The target was an acyl carrier protein from Bacillaceae, a member of a family of small proteins that carry growing acyl chains between enzymes. Its site was a mostly helical surface mixing acidic and hydrophobic side chains, and the binder was an antibody Fv.

Target sequence: MLTKENLLESCLNAIGDLKDIEPSRINMEDKIFADLGFDSLSFLELIVTLEFEFDKEFDYLAHETDDFSVGVLIQKISEGQDK

Starting binder: VH: EVQLQESGPSLVKPSQTLSLTCSVTGDSRAINIWSWIRKFPGNKLEYMGYIDQRGITYYHPSLKSRISITRDTSKNQYYLQLNSVTTEDTATYYCARHLFDYWGQGTSVTVSS VL: DIVLTQSPATLSVTPGDSVSLSCRASQSVSRILHWYQQKSHESPRLLIKYATQSASGIPSRFSGSGSGTDFTLSINSVETEDFGMYFCQQSHSTPVTFGGGTKLEIK

Modelled complex:
């Protein structure tokens, strides 16, 4: 079931796996691309992982042009699911 | 269902530019990465690079000086250009969708004088 | 570059045998390791994604295990259509790399 709490937990675990970072060391203010070192491939891997876990599609993220923090990513996914 | 098909010349002379097209039908996902991969004689696979839904590209460092990946979104086509080819570029070339759940049939390219 | 080393290079078996194929990474790729089958004159087909998850339409005799640096593809009771090449691939770190492959052939 997709909730902000479950999404955050899964997101931190997925980021940790992709970037070899302990989930507890990831801050909500960390920028996905600039601070955590994601590129198009690793970002797609993150999104696909979360989509599989929650049985959802997050295609509304396809048009994001600016970097965003972990916290903003969670917010965007939560808001996209309410629409 | 997604279908991919590569097209282009089967024979290219050394020093020329190899140009290939990947034609895609049936895809409905907005977040996508379209990759080019080649298989050398002897079954060695090499990932060449990608282009994403925004047009952002990544190229394998060993090819970076010679490779260009582009697209025409109105035709849903993705293009590979590899400049200054040598016989070492003889391979079967594939386009694929990441996570490589969809691959084209592959196109065999021989570089020979 | 992360090197993926597959062993053995060739496995000769009789239909009905069960086999395990190894893929070892030069550094951790977590669970971001995938397995492909490629038969003669065909394109690669995804079998297992993320080390353990079966791809759509893949027979249950195929299974994957492992994480970090050591991964295994298992085929229970090999069938005649299973002969061909098997590749592992990581997308944990760029560049994306493939293993050298294991050839599964009839004894």
């Amino acid at each position: 079931m997709l909730t902000k709490e479950n999404l955050l937990e899964s997101c931190l675990n997925a980021i940790g796996d992709l970037k070899d970072i302990e989930p507890s060391r990831i801050n909500m203010e960390d920028k996905i691309f600039a601070d955590l070192g994601f590129d198009s491939l690793s970002f797609l891997e993150l999104i696909v992982t979360l989509e599989f876990e929650f049985d959802k599609e997050f295609d509304y993220l396809a048009h994001e042009t600016d970097d965003f923090s972990v916290g903003v990513l969670i917010q965007k996914i939560s808001e996209g699911q309410d629409k | 269902e997604v279908q991919l098909q590569e097209s282009g010349p089967s024979l290219v002379k050394p020093s020329q530019t190899l140009s290939l097209t990947c034609s895609v039908t049936g895809d409905s996902r907005a977040i996508n990465i379209w990759s080019w991969i080649r298989k050398f004689p002897g079954n060695k696979l090499e990932y060449m690079g990608y282009i994403d839904q925004r047009g952002i590209t990544y190229y394998h460092p060993s090819l970076k000086s010679r490779i260009s990946i582009t697209r025409d979104t109105s035709k849903n086509q993705y293009y590979l250009q590899l400049n200054s080819v040598t016989t070492e570029d003889t391979a079967t070339y594939y386009c694929a969708r990441h996570l490589f759940d969809y691959w084209g049939q592959g196109t065999s390219v021989t570089v020979s004088s | 570059d992360i090197v993926l080393t597959q062993s053995p290079a060739t496995l000769s078996v009789t239909p009905g045998d069960s086999v395990s194929l190894s893929c070892r990474a030069s550094q951790s790729v977590s669970r971001i390791l995938h397995w492909y089958q490629q038969k003669s004159h065909e394109s690669p087909r995804l079998l297992i994604k993320y080390a353990t998850q079966s791809a759509s339409g893949i027979p249950s005799r195929f299974s994957g295990s492992g994480s970090g640096t050591d991964f295994t593809l298992s085929i229970n009771s090999v069938e005649t259509e299973d002969f061909g090449m098997y590749f592992c691939q990581q997308s944990h770190s760029t560049p994306v790399t493939f293993g050298g492959g294991t050839k599964l052939e009839i004894k």

All structures and binding effects here were computed, so they are plausible estimates rather than measurements. Numbering runs sequentially along each chain, and residues without a heavy-chain or light-chain label belong to the target. Each candidate was made from, and compared with, the best design so far, called the parent sequence.

Heavy-chain S28T had no predicted effect on binding and was not kept. Serine and threonine at this CDR-H1 position both only grazed D59, so the extra methyl group probably had little to engage.

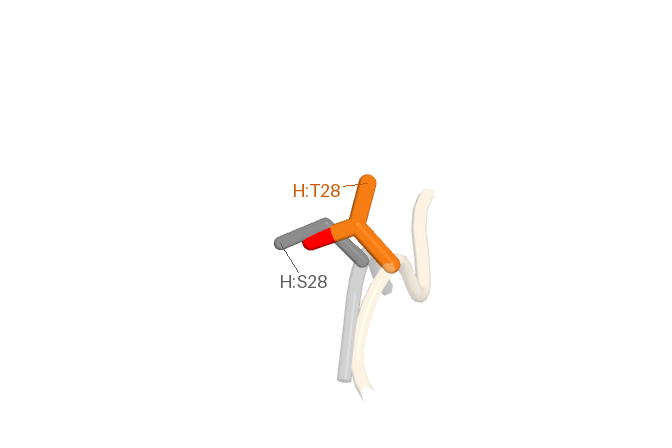
Heavy-chain S28T, with no target residue near enough to draw; close-ups show old side chains in gray, new ones in orange and target residues in blue. Throughout, dashed lines are the polar contacts of just the one model drawn; only those that persist from model to model count as bonds in the text.

Relative to the parent sequence, heavy-chain I33L was predicted to bind better, and it was carried forward. Both side chains rested against S40, L41 and L44 from CDR-H1, while heavy-chain Y50 gained a hydrogen bond to the S40 backbone. Leucine branches farther from the main chain than isoleucine and may have fitted this largely hydrophobic patch more comfortably.

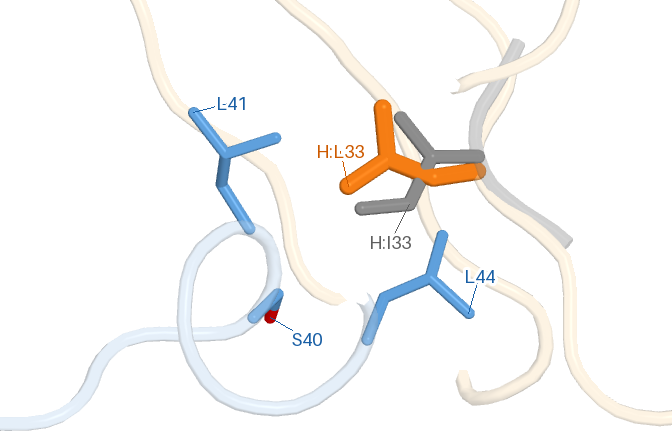
Heavy-chain I33L beside target S40, L41 and L44.

The candidate containing heavy-chain D52S was predicted to bind more loosely and was dropped. The CDR-H2 aspartate had lain against S40 and hydrogen-bonded to it, whereas the shorter serine made no lasting contact. Heavy-chain Y50 also lost its bond to the S40 backbone, suggesting that the aspartate helped position this part of the interface.

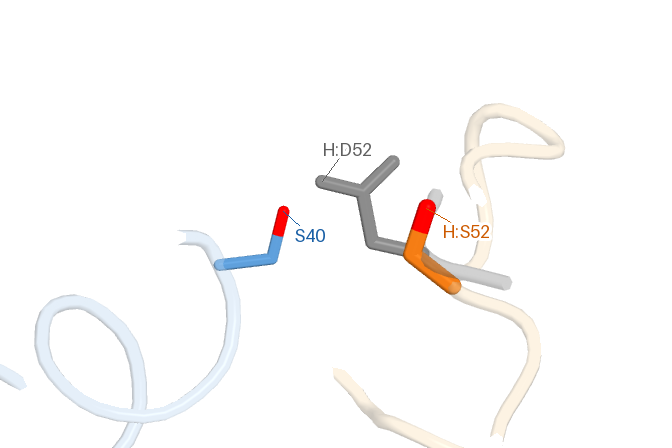
Heavy-chain D52S beside target S40.

With light-chain I32R, the binder was expected to bind more readily, and this became the parent sequence. In CDR-L1, isoleucine had touched only L18. Arginine kept that contact, lay against E45 and formed salt bridges with D17 and E45, while light-chain R31 gave up its bridge to D17. A side chain large enough to span these residues likely helped.

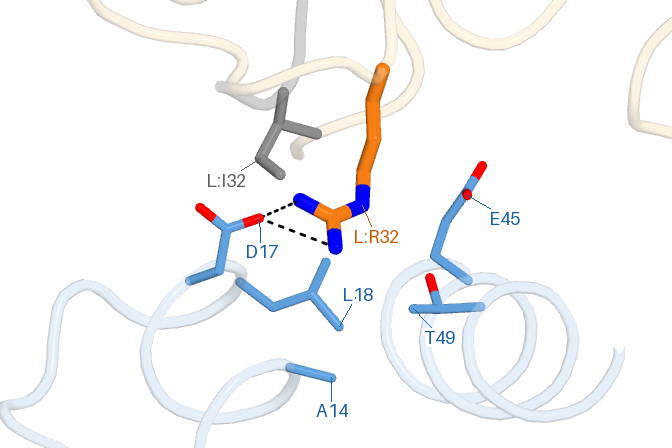
Light-chain I32R among target A14, D17, L18, E45 and T49.

Heavy-chain Y50Q left predicted binding about level and was not adopted. The CDR-H2 tyrosine had contacted S40 and hydrogen-bonded to the backbone of S40 and L41, while glutamine merely brushed them. Those bonds were apparently dispensable with glutamine in place.

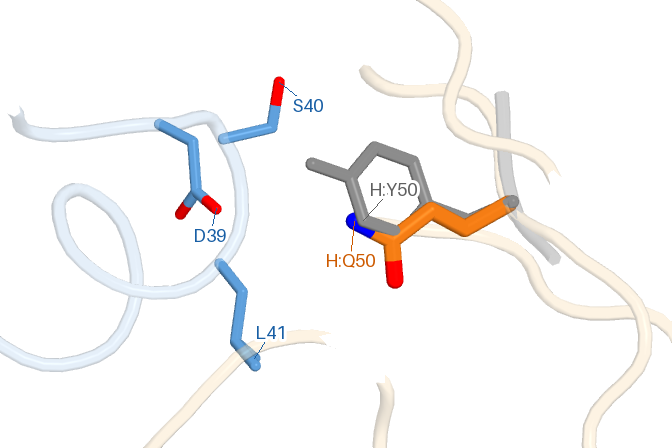
Heavy-chain Y50Q near target D39, S40 and L41.

Compared with the parent sequence, light-chain S30T together with light-chain Y50S was computed to bind far worse, and both were discarded. The CDR-L1 threonine touched D20 in place of serine's hydrogen bond to D17. In CDR-L2, tyrosine had hydrogen-bonded to E45 and covered E45 and V48, but serine held no contact. Heavy-chain H98 also lost its bond to E45. Weaker engagement of E45 was a plausible cause, although neither mutation was tested alone.

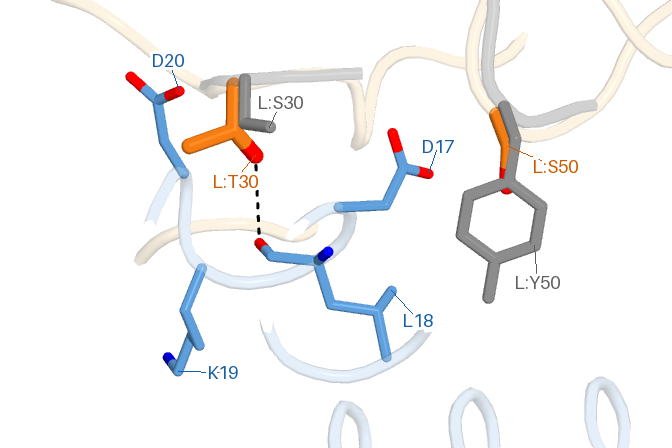
Light-chain S30T and Y50S with target D17, L18, K19 and D20, the old binder overlaid on the new pose.

The sequence carrying light-chain R32S was modelled as binding much more loosely and was rejected. Serine lost both salt bridges and scarcely reached L18 or E45, and the light chain's contacts with V48 and F52 disappeared too. It was probably too small to bridge the gap that arginine had filled.

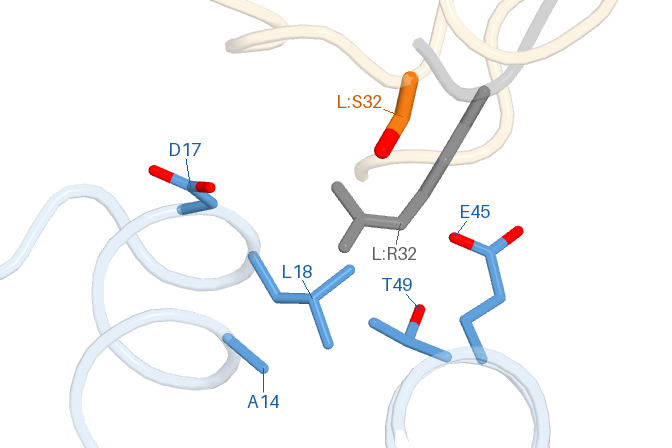
Light-chain R32S among target A14, D17, L18, E45 and T49.

Given heavy-chain L33V, the binder was predicted to bind less readily, so leucine stayed. Valine still met S40, L41 and L44, but salt bridges from heavy-chain R29 to D59 and light-chain R32 to D17 were lost. Valine, like isoleucine, branches close to the backbone, which hinted that shape mattered here as well as hydrophobicity.

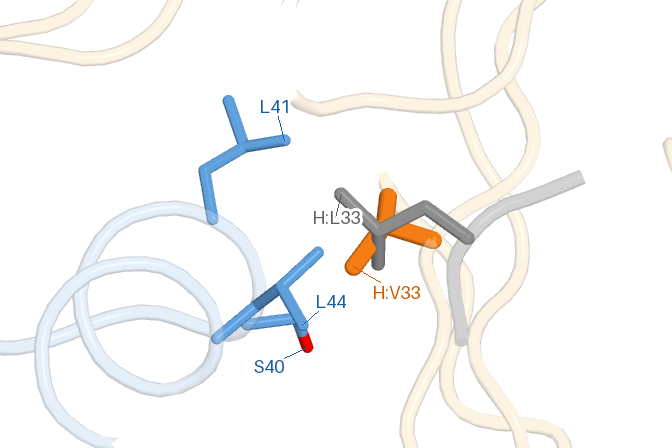
Heavy-chain L33V beside target S40, L41 and L44.

Heavy-chain I31L combined with light-chain T94S improved predicted binding, and the pair entered the parent sequence. The CDR-H1 isoleucine had touched L61 and A62. Leucine instead reached L44, I47 and A62, and its backbone hydrogen-bonded to D59. In CDR-L3, serine preserved threonine's hydrogen bond to D39 but not its contact with L41. Better hydrophobic packing by the leucine could explain the gain, but the two effects were not separated.

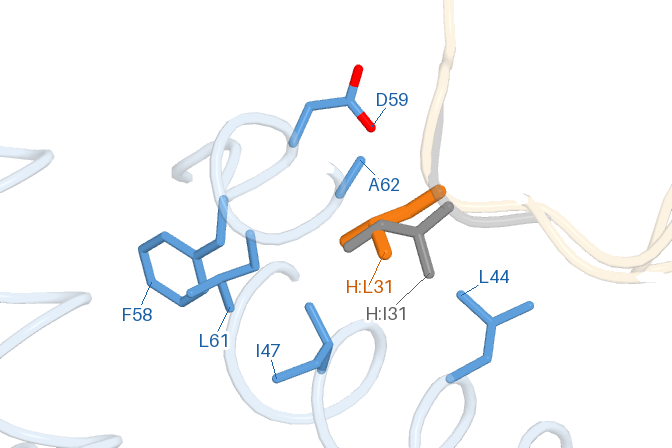
Heavy-chain I31L among target L44, I47, F58, D59, L61 and A62.

Against the parent sequence, light-chain R32F was expected to bind about the same, and arginine was retained. Phenylalanine could form no salt bridges but lay across D17, L18 and E45, while light-chain H92 gained hydrogen bonds to the D17 and L18 backbone. Alongside the isoleucine and serine results, this suggested that bulk and reach mattered more than charge here.

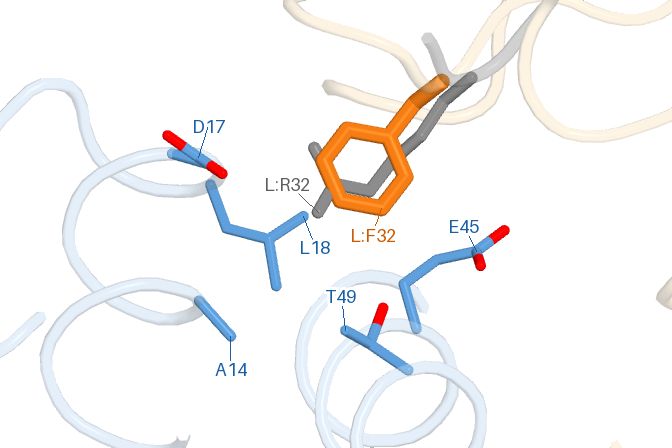
Light-chain R32F among target A14, D17, L18, E45 and T49.

The candidate with heavy-chain R29K was modelled as binding with similar tightness and was set aside. Lysine in CDR-H1 kept arginine's salt bridge to E51 and its contact with D59, but not the bridge to D59. One charge pair seemed sufficient.

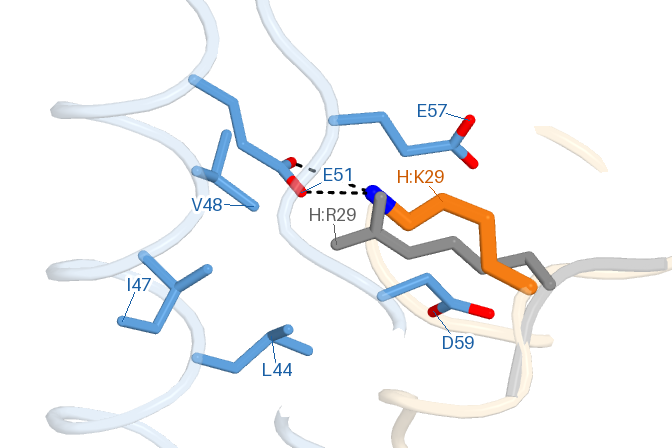
Heavy-chain R29K near target L44, I47, V48, E51, E57 and D59.

After light-chain S91R, the binder was expected to bind far less readily, and the mutation was dropped. The CDR-L3 serine's hydrogen bond to E45 became a salt bridge, but heavy-chain A30 and L31 lost their backbone bonds to D59, and heavy-chain L33 left L44. Despite its complementary charge, arginine was probably too large for this spot and shifted the pose.

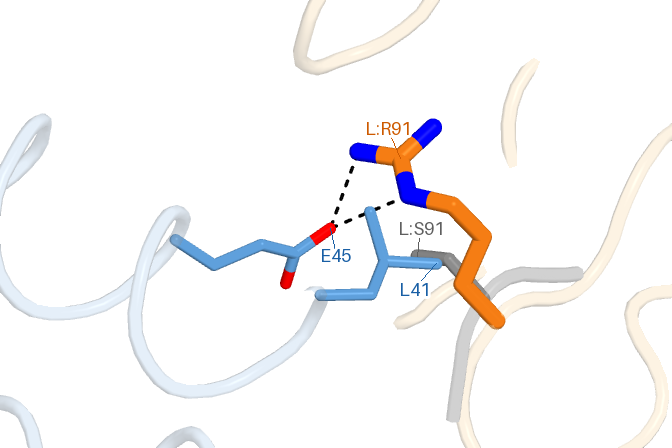
Light-chain S91R with target L41 and E45, the old binder overlaid on the new pose.

Light-chain S93L made no clear difference to computed binding and was not kept. Like serine, leucine only skimmed L41 from CDR-L3, so its added hydrophobic surface apparently went unused.

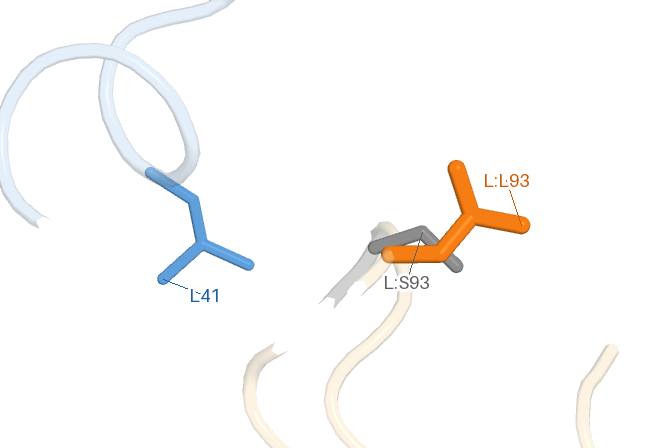
Light-chain S93L near target L41.

Relative to the parent sequence, heavy-chain L33I plus heavy-chain Y50R was predicted to bind much worse, and neither was retained. Isoleucine kept S40 and L44 but lost L41. Arginine formed a salt bridge with D39 and touched L41, giving up tyrosine's bonds to the S40 and L41 backbone. Heavy-chain L31 also lost its bond to D59. Isoleucine had already fared worse than leucine, so arginine's share of the decline was uncertain.

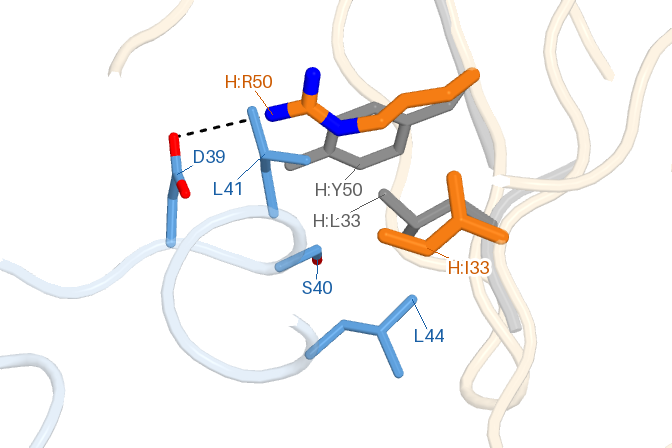
Heavy-chain L33I and Y50R near target D39, S40, L41 and L44.

The sequence containing heavy-chain A30T was predicted to bind about as tightly, and alanine remained. Threonine added a contact with A62 and kept the hydrogen bond to D59. That bond came from the CDR-H1 backbone, which may explain why either side chain served.

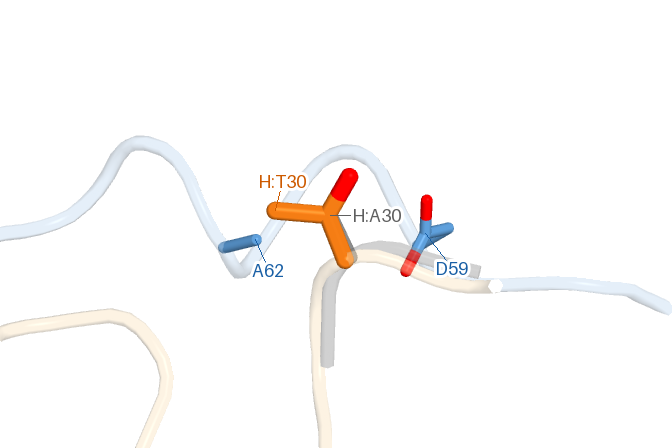
Heavy-chain A30T beside target D59 and A62.

With heavy-chain Y50S, the binder was expected to bind less readily, so tyrosine stayed. Serine kept none of tyrosine's contacts with S40 and L41, and the contacts of heavy-chain L33 with S40 and heavy-chain R54 with T65 also vanished. Since glutamine had been tolerated without the hydrogen bonds, serine's small size was the likelier problem.

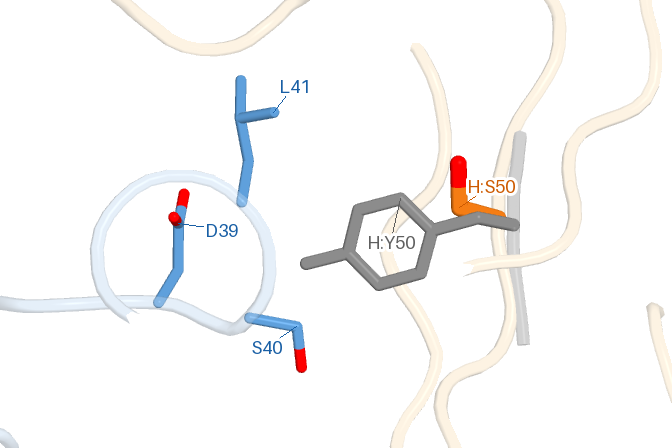
Heavy-chain Y50S near target D39, S40 and L41.

Heavy-chain L31T paired with light-chain Y50R greatly weakened predicted binding and was rejected. Threonine kept leucine's contacts with L44, A62 and D59 and added a hydrogen bond to the A62 backbone, but no longer reached I47. Arginine hydrogen-bonded to T49 and abandoned tyrosine's hold on E45 and V48. Both mutations removed hydrophobic contact, and either could have been responsible.

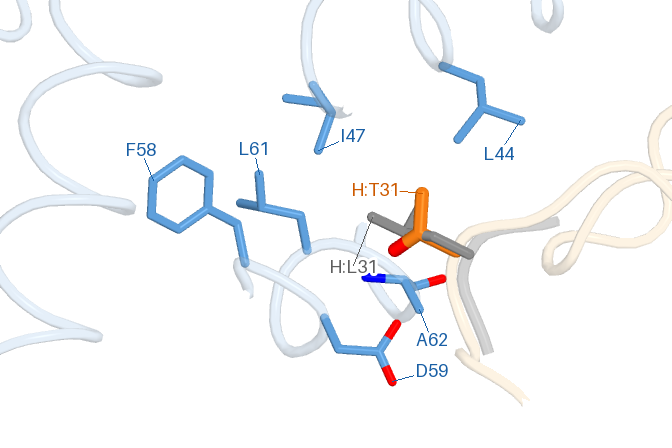
Heavy-chain L31T among target L44, I47, F58, D59, L61 and A62.

The best design carried heavy-chain I31L and I33L with light-chain I32R and T94S. It was predicted to bind far better than the starting binder, with a confidently modelled interface.

Final binder: VH: EVQLQESGPSLVKPSQTLSLTCSVTGDSRALNLWSWIRKFPGNKLEYMGYIDQRGITYYHPSLKSRISITRDTSKNQYYLQLNSVTTEDTATYYCARHLFDYWGQGTSVTVSS VL: DIVLTQSPATLSVTPGDSVSLSCRASQSVSRRLHWYQQKSHESPRLLIKYATQSASGIPSRFSGSGSGTDFTLSINSVETEDFGMYFCQQSHSSPVTFGGGTKLEIK

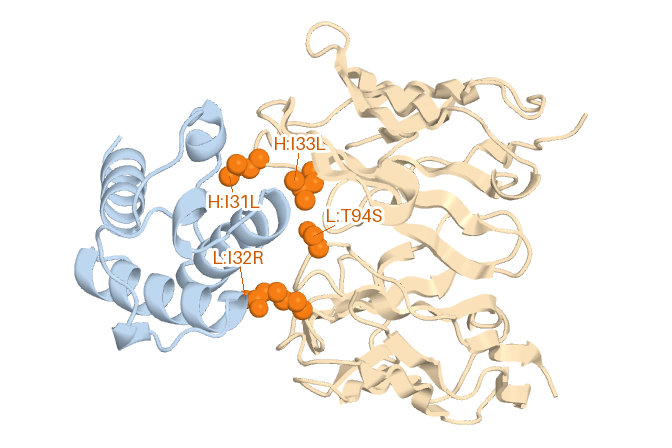
The final complex, with the target in pale blue, the binder in pale orange and side chains that differ from the start as orange spheres.

Overall, the predictions favored hydrophobic cover over L41, L44 and I47, with polar partners for the surrounding residues. Leucine was preferred to isoleucine or valine at heavy-chain 33, and the best design also had leucine at heavy-chain 31, though that position was never changed alone. Light-chain 32 called for a large side chain, arginine or phenylalanine, spanning D17, L18 and E45. Near S40, the predictions favored aspartate over serine at heavy-chain 52, and tyrosine or glutamine at heavy-chain 50. Arginine or lysine at heavy-chain 29 paired with E51, next to the CDR-H1 backbone bonds to D59.

E45 took hydrogen bonds from heavy-chain H98 and light-chain Y50 and S91, and every candidate that replaced either of the latter two fared much worse in the model, although the tyrosine was only changed alongside another mutation. The predictions argued against shrinking light-chain 32 or heavy-chain 50 or 52 to serine, and against adding arginine merely because the target is acidic: at light-chain 91, a new salt bridge did not make up for a disturbed fit.